Minibinder design against Neorickettsia thioredoxin

The target was thioredoxin from Neorickettsia, a member of a family of small redox proteins.

Target sequence: MDLITELKPTDRIALEDDQLSIVEFYLPTCKACNNFASTYEELAQENQEVKFYKMNVTSSKGESPSQTWKVRAVPTVAVFAGSVSPDNELARILGNKPKETIQRLLEEYKPS

Starting binder, 66 residues: NHHNRRGNAEGAIFDLELVGEAMREARRRGASEETLRRFFEAAAQGDSFDEMREAVAAFVRQQRQQ

Predicted structure:
Amino acid sequence: MDLITELKPTDRIALEDDQLSIVEFYLPTCKACNNFASTYEELAQENQEVKFYKMNVTSSKGESPSQTWKVRAVPTVAVFAGSVSPDNELARILGNKPKETIQRLLEEYKPS
Amino acid sequence: NHHNRRGNAEGAIFDLELVGEAMREARRRGASEETLRRFFEAAAQGDSFDEMREAVAAFVRQQRQQ
């Protein structure tokens, strides 16, 4: 079963205000992103109360979805409570970071 | 920024702004879309930030020599 949902850069997700979500911004040809994939899958398996998404930030013809979501580097993960939209981000972590680093970010924002 | 530049896989990133700026400049100098696509894919294959940065620098030098 696929616990991680692919988003398009134009997608906006309306969720209950206390629903925690995380989005990985990635490129399919990026080696750092490919190396991070197993960490992200493990996090999704271990945190099924959190909604996991991923978004391919490939730019075609000079436009960049990274400008909309302010993504300067990949992989990057960003955390949202409630709506998943560019203006509603709580925090982010840049780079291929250890699972425990991402887990601590999720724990910080989980509803009490 | 000496302490933040490492050749290891942990914390590795692909810097979209750096790569994007190089591609925009090359396009202004007449690089083909195929040349830009090959560069983008090559930069994305690096194992480390240093490898990606070096690929970008080499591409920029090549474009300036044309």
């Amino acid at each position: 079963m696929d616990l991680i949902t692919e988003l398009k850069p134009t997608d906006r997700i309306a969720l209950e205000d206390d629903q925690l979500s995380i989005v990985e911004f990635y490129l399919p040809t990026c080696k750092a992103c490919n190396n991070f994939a197993s960490t992200y899958e493990e996090l999704a398996q271990e945190n099924q109360e959190v909604k996991f998404y991923k978004m391919n930030v490939t730019s075609s013809k000079g436009e960049s979805p990274s400008q909309t979501w302010k993504v300067r580097a990949v992989p990057t993960v960003a955390v949202f409570a409630g709506s998943v939209s560019p203006d509603n981000e709580l925090a982010r972590i840049l780079g291929n970071k250890p699972k425990e680093t991402i887990q601590r970010l999720l724990e910080e924002y989980k509803p009490s | 920024n000496h302490h933040n530049r490492r050749g290891n896989a942990e914390g590795a990133i692909f810097d979209l702004e750096l790569v994007g700026e190089a591609m925009r400049e090359a396009r202004r100098r007449g690089a083909s879309e195929e040349t830009l696509r090959r560069f983008f894919e090559a930069a994305a294959q690096g194992d480390s930030f240093d490898e990606m940065r070096e690929a970008v620098a080499a591409f920029v030098r090549q474009q300036r020599q044309q």

The site on the target comprised loop residues L27, T29, C30, V71 to P75 and G95 to K97, helical residues K31, A32, N35 and S66, and strand residue L94. All structures and outcomes here were computed, and none was measured. Each candidate was made from the best design so far, called the reference, and compared with it. Mutations always refer to the binder.

Candidate 1. F40Y changed a residue in the binder's second helix that rested against target L27. After this mutation, predicted affinity was about the same. Y40 still lay against L27, suggesting that the ring served equally well here with an added hydroxyl. The starting design remained the reference.

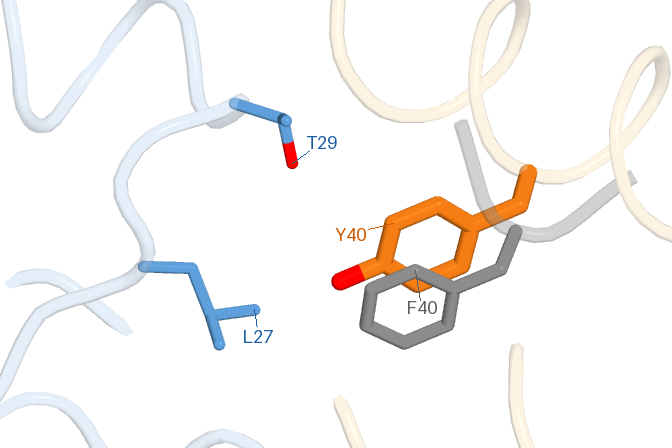
F40Y beside target L27 and T29, with the old side chain in gray, the new one in orange and target residues in blue. Here and below, any dashes link polar atoms that lie close in one sampled model; only those that persist from model to model count as bonds in the text.

Candidate 2. N8E/I13M/F14I altered the loop before the first helix. N8 had no persistent target contact, I13 touched target A73, and F14 lay against L27 and V74 with a backbone hydrogen bond to V74. The modelled outcome for binding was an improvement. E8 grazed target N96, M13 stayed on A73, and I14 kept the backbone bond while contacting C30 and V74. Binder L16 also gained contact with V74. The nonpolar side chains may have fitted this patch more closely, though no mutation could be credited alone. All three were carried into the new reference.

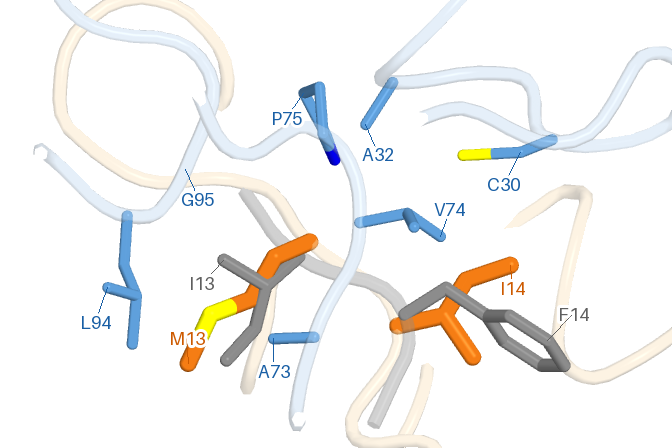
F14I and I13M with target C30, A32, A73, V74, P75, L94 and G95.

Candidate 3. In E17D/A44V/G46W, E17 had formed a salt bridge with target R72, A44 had a backbone hydrogen bond with K31, and G46 had only brushed K31. In terms of predicted binding, the set was neither a gain nor a loss. D17 kept the salt bridge, V44 kept the backbone bond and added contact with T29, and W46 found no lasting partner. Binder M13 reached target L94, while I14 lost C30. Small gains and losses may have cancelled, and the reference was unchanged.

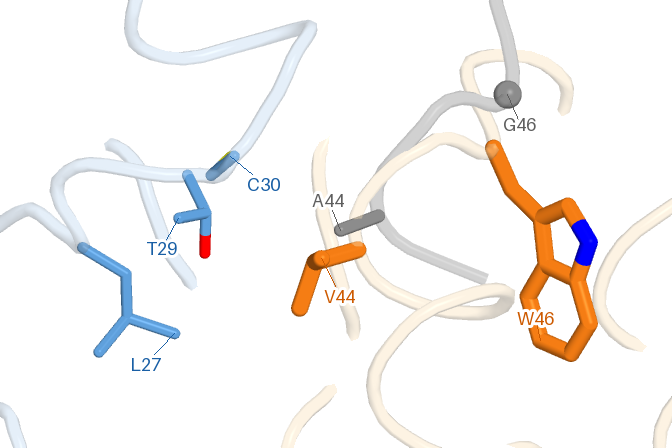
A44V and G46W near target L27, T29 and C30.

Candidate 4. F40Y was tried again, now alongside N8E/I13M/F14I, with F40 still resting on target L27. For this candidate, computed binding was far lower, and the complex could not be modelled reliably. The contacts did not explain the difference from candidate 1. Tolerance of the hydroxyl may have depended on the other binder residues, or the prediction may have been unstable. F40 was kept.

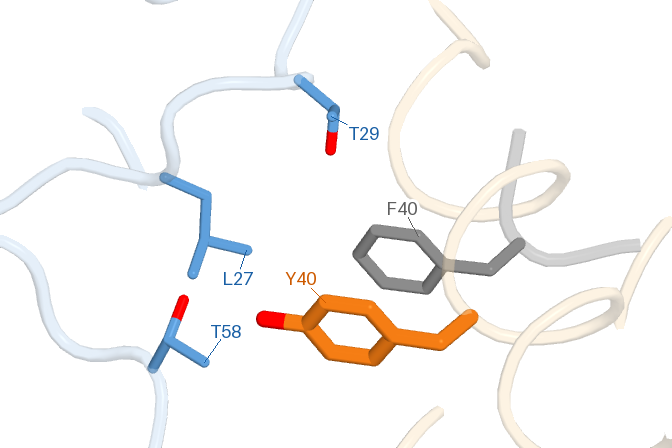
F40Y near target L27, T29 and T58.

Candidate 5. G11K/I14V/F40N replaced a glycine whose backbone bonded to target N96, the isoleucine on C30 and V74, and the phenylalanine on L27. After these mutations, predicted affinity was much lower, with no trustworthy placement of the binder. Reduced loop flexibility at 11 or lost nonpolar surface at 14 and 40 could each have contributed. None was retained.

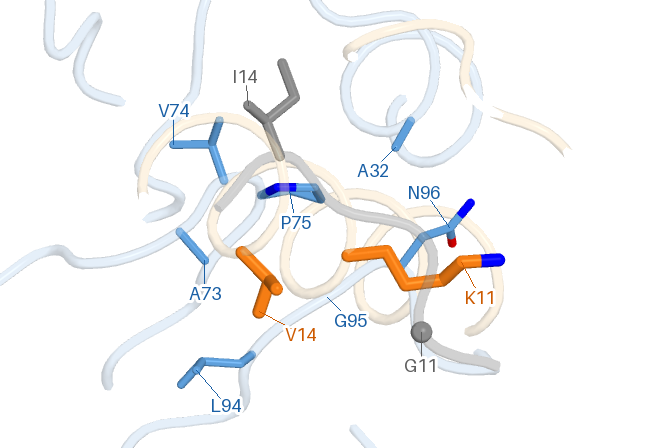
I14V and G11K, laid onto the earlier design's pose, with target A32, A73 to P75 and L94 to N96.

Candidate 6. E17L replaced the first-helix glutamate that lay along target R72 and paired with its charge. The expected result for binding was a decline, and the binder's position became uncertain. Leucine cannot form a salt bridge. Since aspartate had preserved that bridge in candidate 3, charge probably mattered more than length here. E17 stayed.

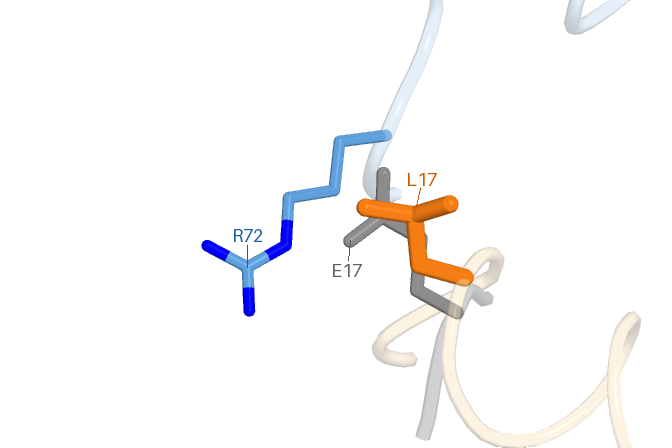
E17L next to target R72.

Candidate 7. Q45W changed a second-helix glutamine that hydrogen-bonded to the backbone of target T29. In terms of modelled binding, this was a large step backward, and no dependable complex emerged. A bulky, rigid indole may have been unable to reproduce the bond or to fit beside the target loop. The mutation was dropped.

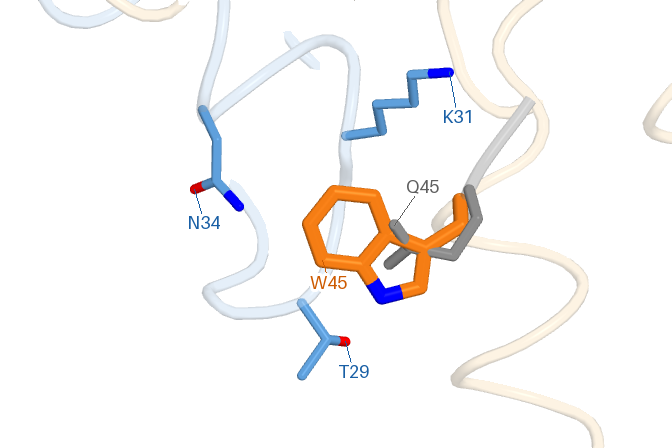
Q45W near target T29, K31 and N34.

Candidate 8. D47A replaced a loop aspartate that sat against target K31 and formed a salt bridge with it. For D47A, predicted binding was lower, and the docking was unresolved. Alanine offered the lysine no countercharge, the likely cause and a parallel to E17L. The reference kept D47.

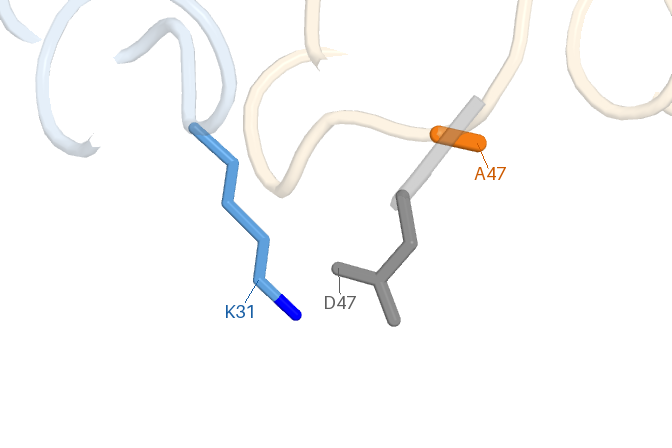
D47A, laid onto the earlier design's pose, beside target K31.

Candidate 9. M13A shortened the loop methionine that contacted target A73. After this mutation, computed affinity was lower, and the model gave no reliable arrangement of the two chains. A methyl group presumably covered too little of this nonpolar surface. M13 was retained.

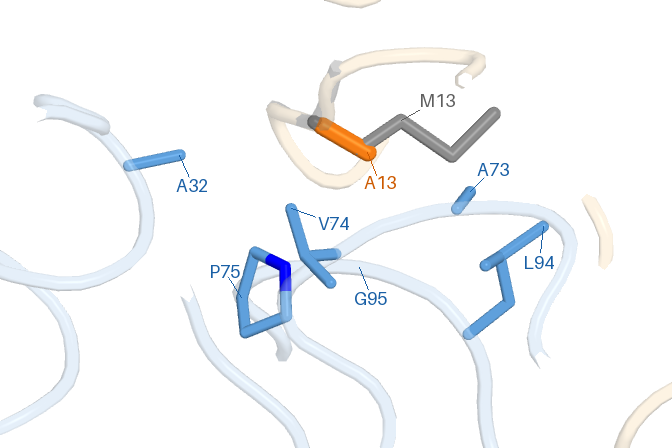
M13A with target A32, A73 to P75, L94 and G95.

Candidate 10. L16Q/E17Y/Q45Y changed the leucine that lay against target R72, A73 and V74 and bonded to the R72 backbone, the glutamate paired with R72, and the glutamine bonded to T29. The predicted outcome was a steep decline in binding, without a credible bound structure. The set removed a charge, made a nonpolar contact polar and put a ring at 45. Any of these could have been responsible, and all were discarded.

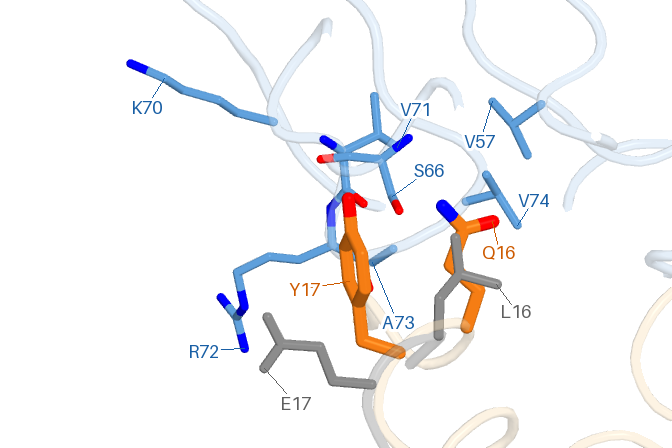
L16Q and E17Y, laid onto the earlier design's pose, with target V57, S66 and K70 to V74.

Candidate 11. L16H changed only the leucine that sat against target R72, A73 and V74. In terms of expected binding, it fell far behind the reference, and the binder could not be placed with confidence. Together with candidate 10, this suggested that the patch suited an aliphatic side chain better than a polar one. L16 stayed.

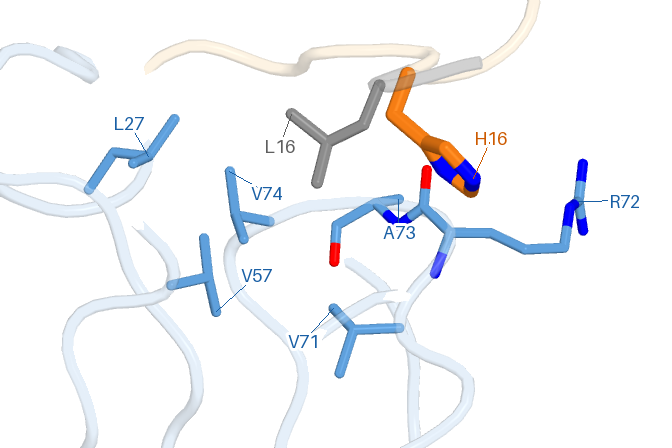
L16H, laid onto the earlier design's pose, with target L27, V57 and V71 to V74.

Candidate 12. F49Y added a hydroxyl to a third-helix residue that had no persistent target contact. For F49Y, predicted binding was much higher. Y49 also stayed clear of the target, although binder M13 gained contact with target L94. The contacts did little to explain so large a change, which may have arisen indirectly through the binder's own fold. This candidate became the reference.

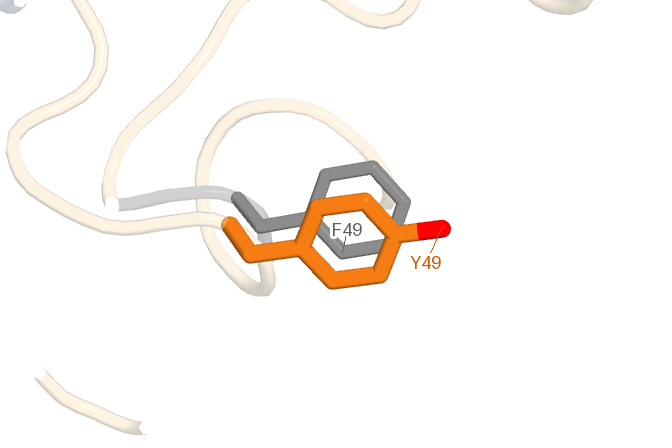
F49Y, with no target residue close enough to be drawn.

Candidate 13. In N4H/E10T/Q45S, N4 had no regular partner on the target, E10 had grazed K97, and Q45 had bonded to the T29 backbone. After these mutations, modelled affinity was lower. H4 remained out of contact and T10 still grazed K97, but S45 lost the hydrogen bond and only brushed K31. Serine may have been too short to reach T29, although its effect was not isolated. The reference stood.

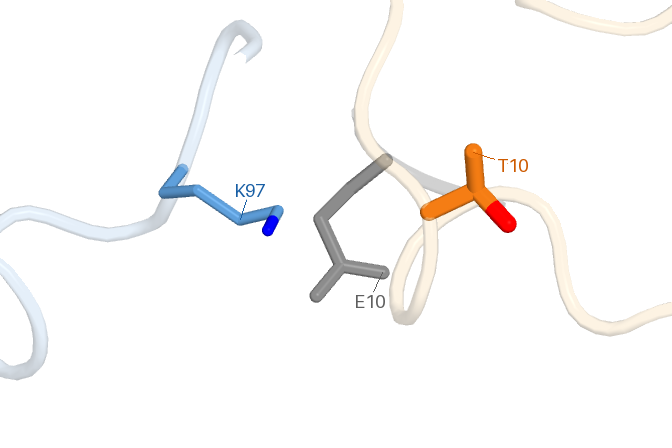
E10T near target K97, with the old binder laid onto the new pose.

Candidate 14. M52F changed another third-helix residue without a lasting target contact. The computed outcome for binding was a sharp decline, and no convincing complex was obtained. Interface contacts offered no explanation, but a rigid ring may have disturbed the packing of the binder's helices. M52 was kept.

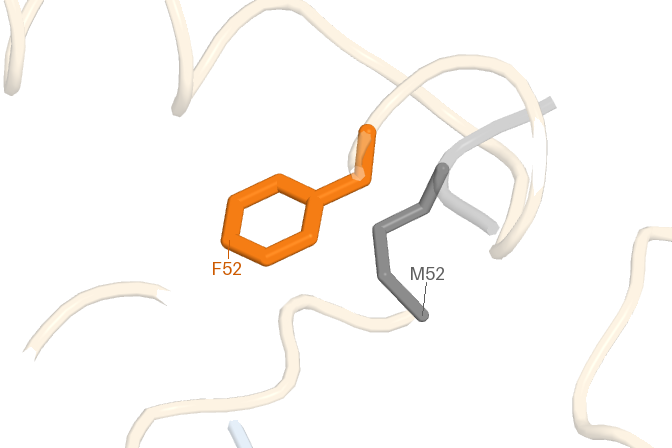
M52F, with no target residue near enough to be shown.

Candidate 15. G46A added a methyl group to the loop glycine that brushed target K31. In terms of predicted binding, it was an improvement over the reference. A46 lightly touched K31 and A32. Elsewhere, binder A9 gained a hydrogen bond from its backbone to target K97, and L16 lost contact with V71. With so little direct contact, alanine may have helped by restricting the loop between A44 and D47, both of which engaged K31. G46A was carried forward.

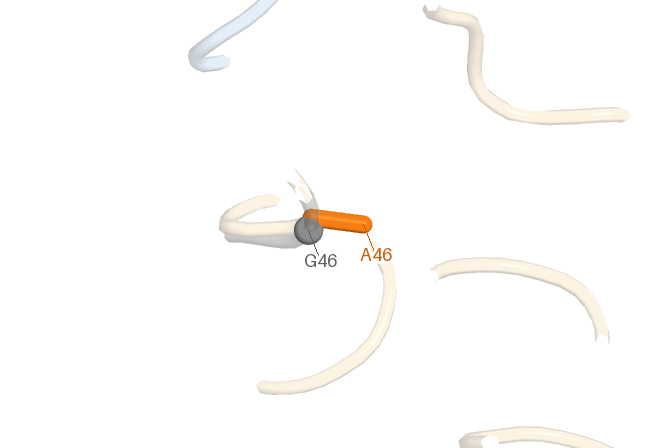
G46A, with no target residue within drawing range.

Candidate 16. M13T replaced the methionine that by now spanned target A73, L94 and G95. For M13T, expected binding was far lower, and the bound geometry was indeterminate. Short, branched and partly polar, threonine probably could not cover that surface, consistent with M13A. The mutation was not kept.

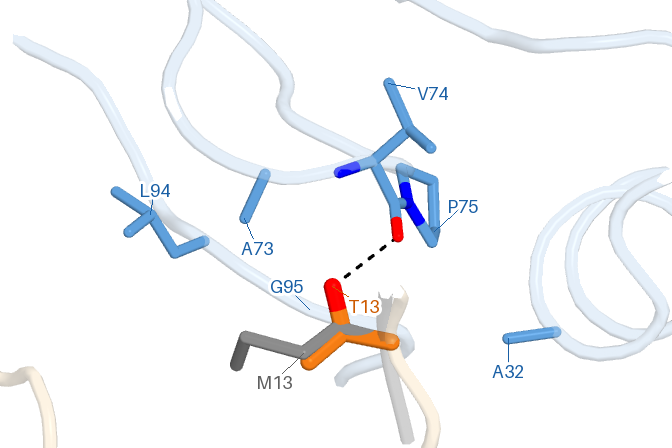
M13T with target A32, A73 to P75, L94 and G95.

Candidate 17. E10P/M13A/I14M changed the glutamate grazing target K97, the methionine on A73, L94 and G95, and the isoleucine on C30 and V74. After these mutations, predicted affinity was lower. P10 still grazed K97, while A13 made only glancing contact with A32, A73 to P75 and G95. M14 kept the backbone bond to V74 but lost the close packing, and binder L16 lost A73. Looser nonpolar contact was the likely cause, though the mutations could not be separated. The reference was unchanged.

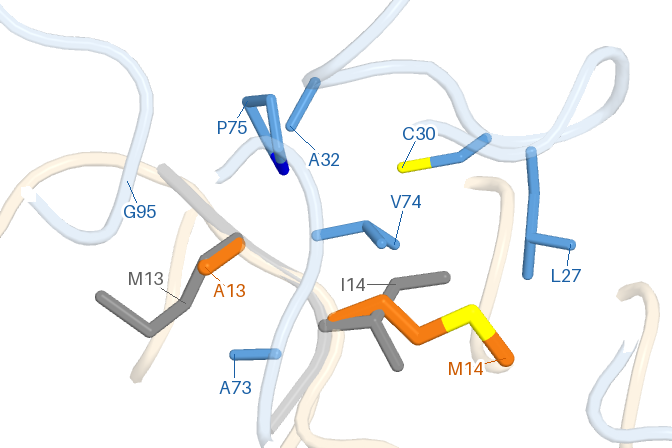
M13A and I14M with target L27, C30, A32, A73 to P75 and G95.

The best design was candidate 15, carrying N8E/I13M/F14I/G46A/F49Y. Its predicted binding was far better than that of the start, and its interface was modelled with confidence.

Final sequence: NHHNRRGEAEGAMIDLELVGEAMREARRRGASEETLRRFFEAAAQADSYDEMREAVAAFVRQQRQQ

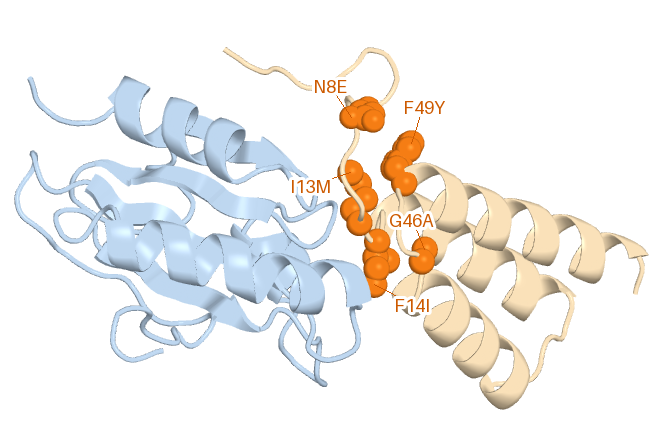
The final complex, with the target in pale blue, the binder in pale orange and the side chains that differ from the start as orange spheres.

For this target, the predictions favored a binder loop and adjoining helix held by backbone hydrogen bonds, from A9 to target K97, A12 to N96, I14 to V74 and L16 to R72, with a further bond from A44 to K31. Nonpolar side chains filled the central patch: a long methionine at 13 over A73, L94 and G95, isoleucine at 14 against C30 and V74, and leucine at 16 along R72 to V74. Acidic residues at 17 and 47 paired with target R72 and K31. Alanine at 46 and tyrosine at 49 were also favored, apparently for indirect reasons.

The predictions argued against short side chains at 13, polar ones at 16, loss of either acid, and phenylalanine at 52. They also favored keeping F40 and Q45, although neither was among the final model's main contacts. Tyrosine at 40 was unreliable, and every candidate with an aromatic ring at 45 had much weaker predicted binding.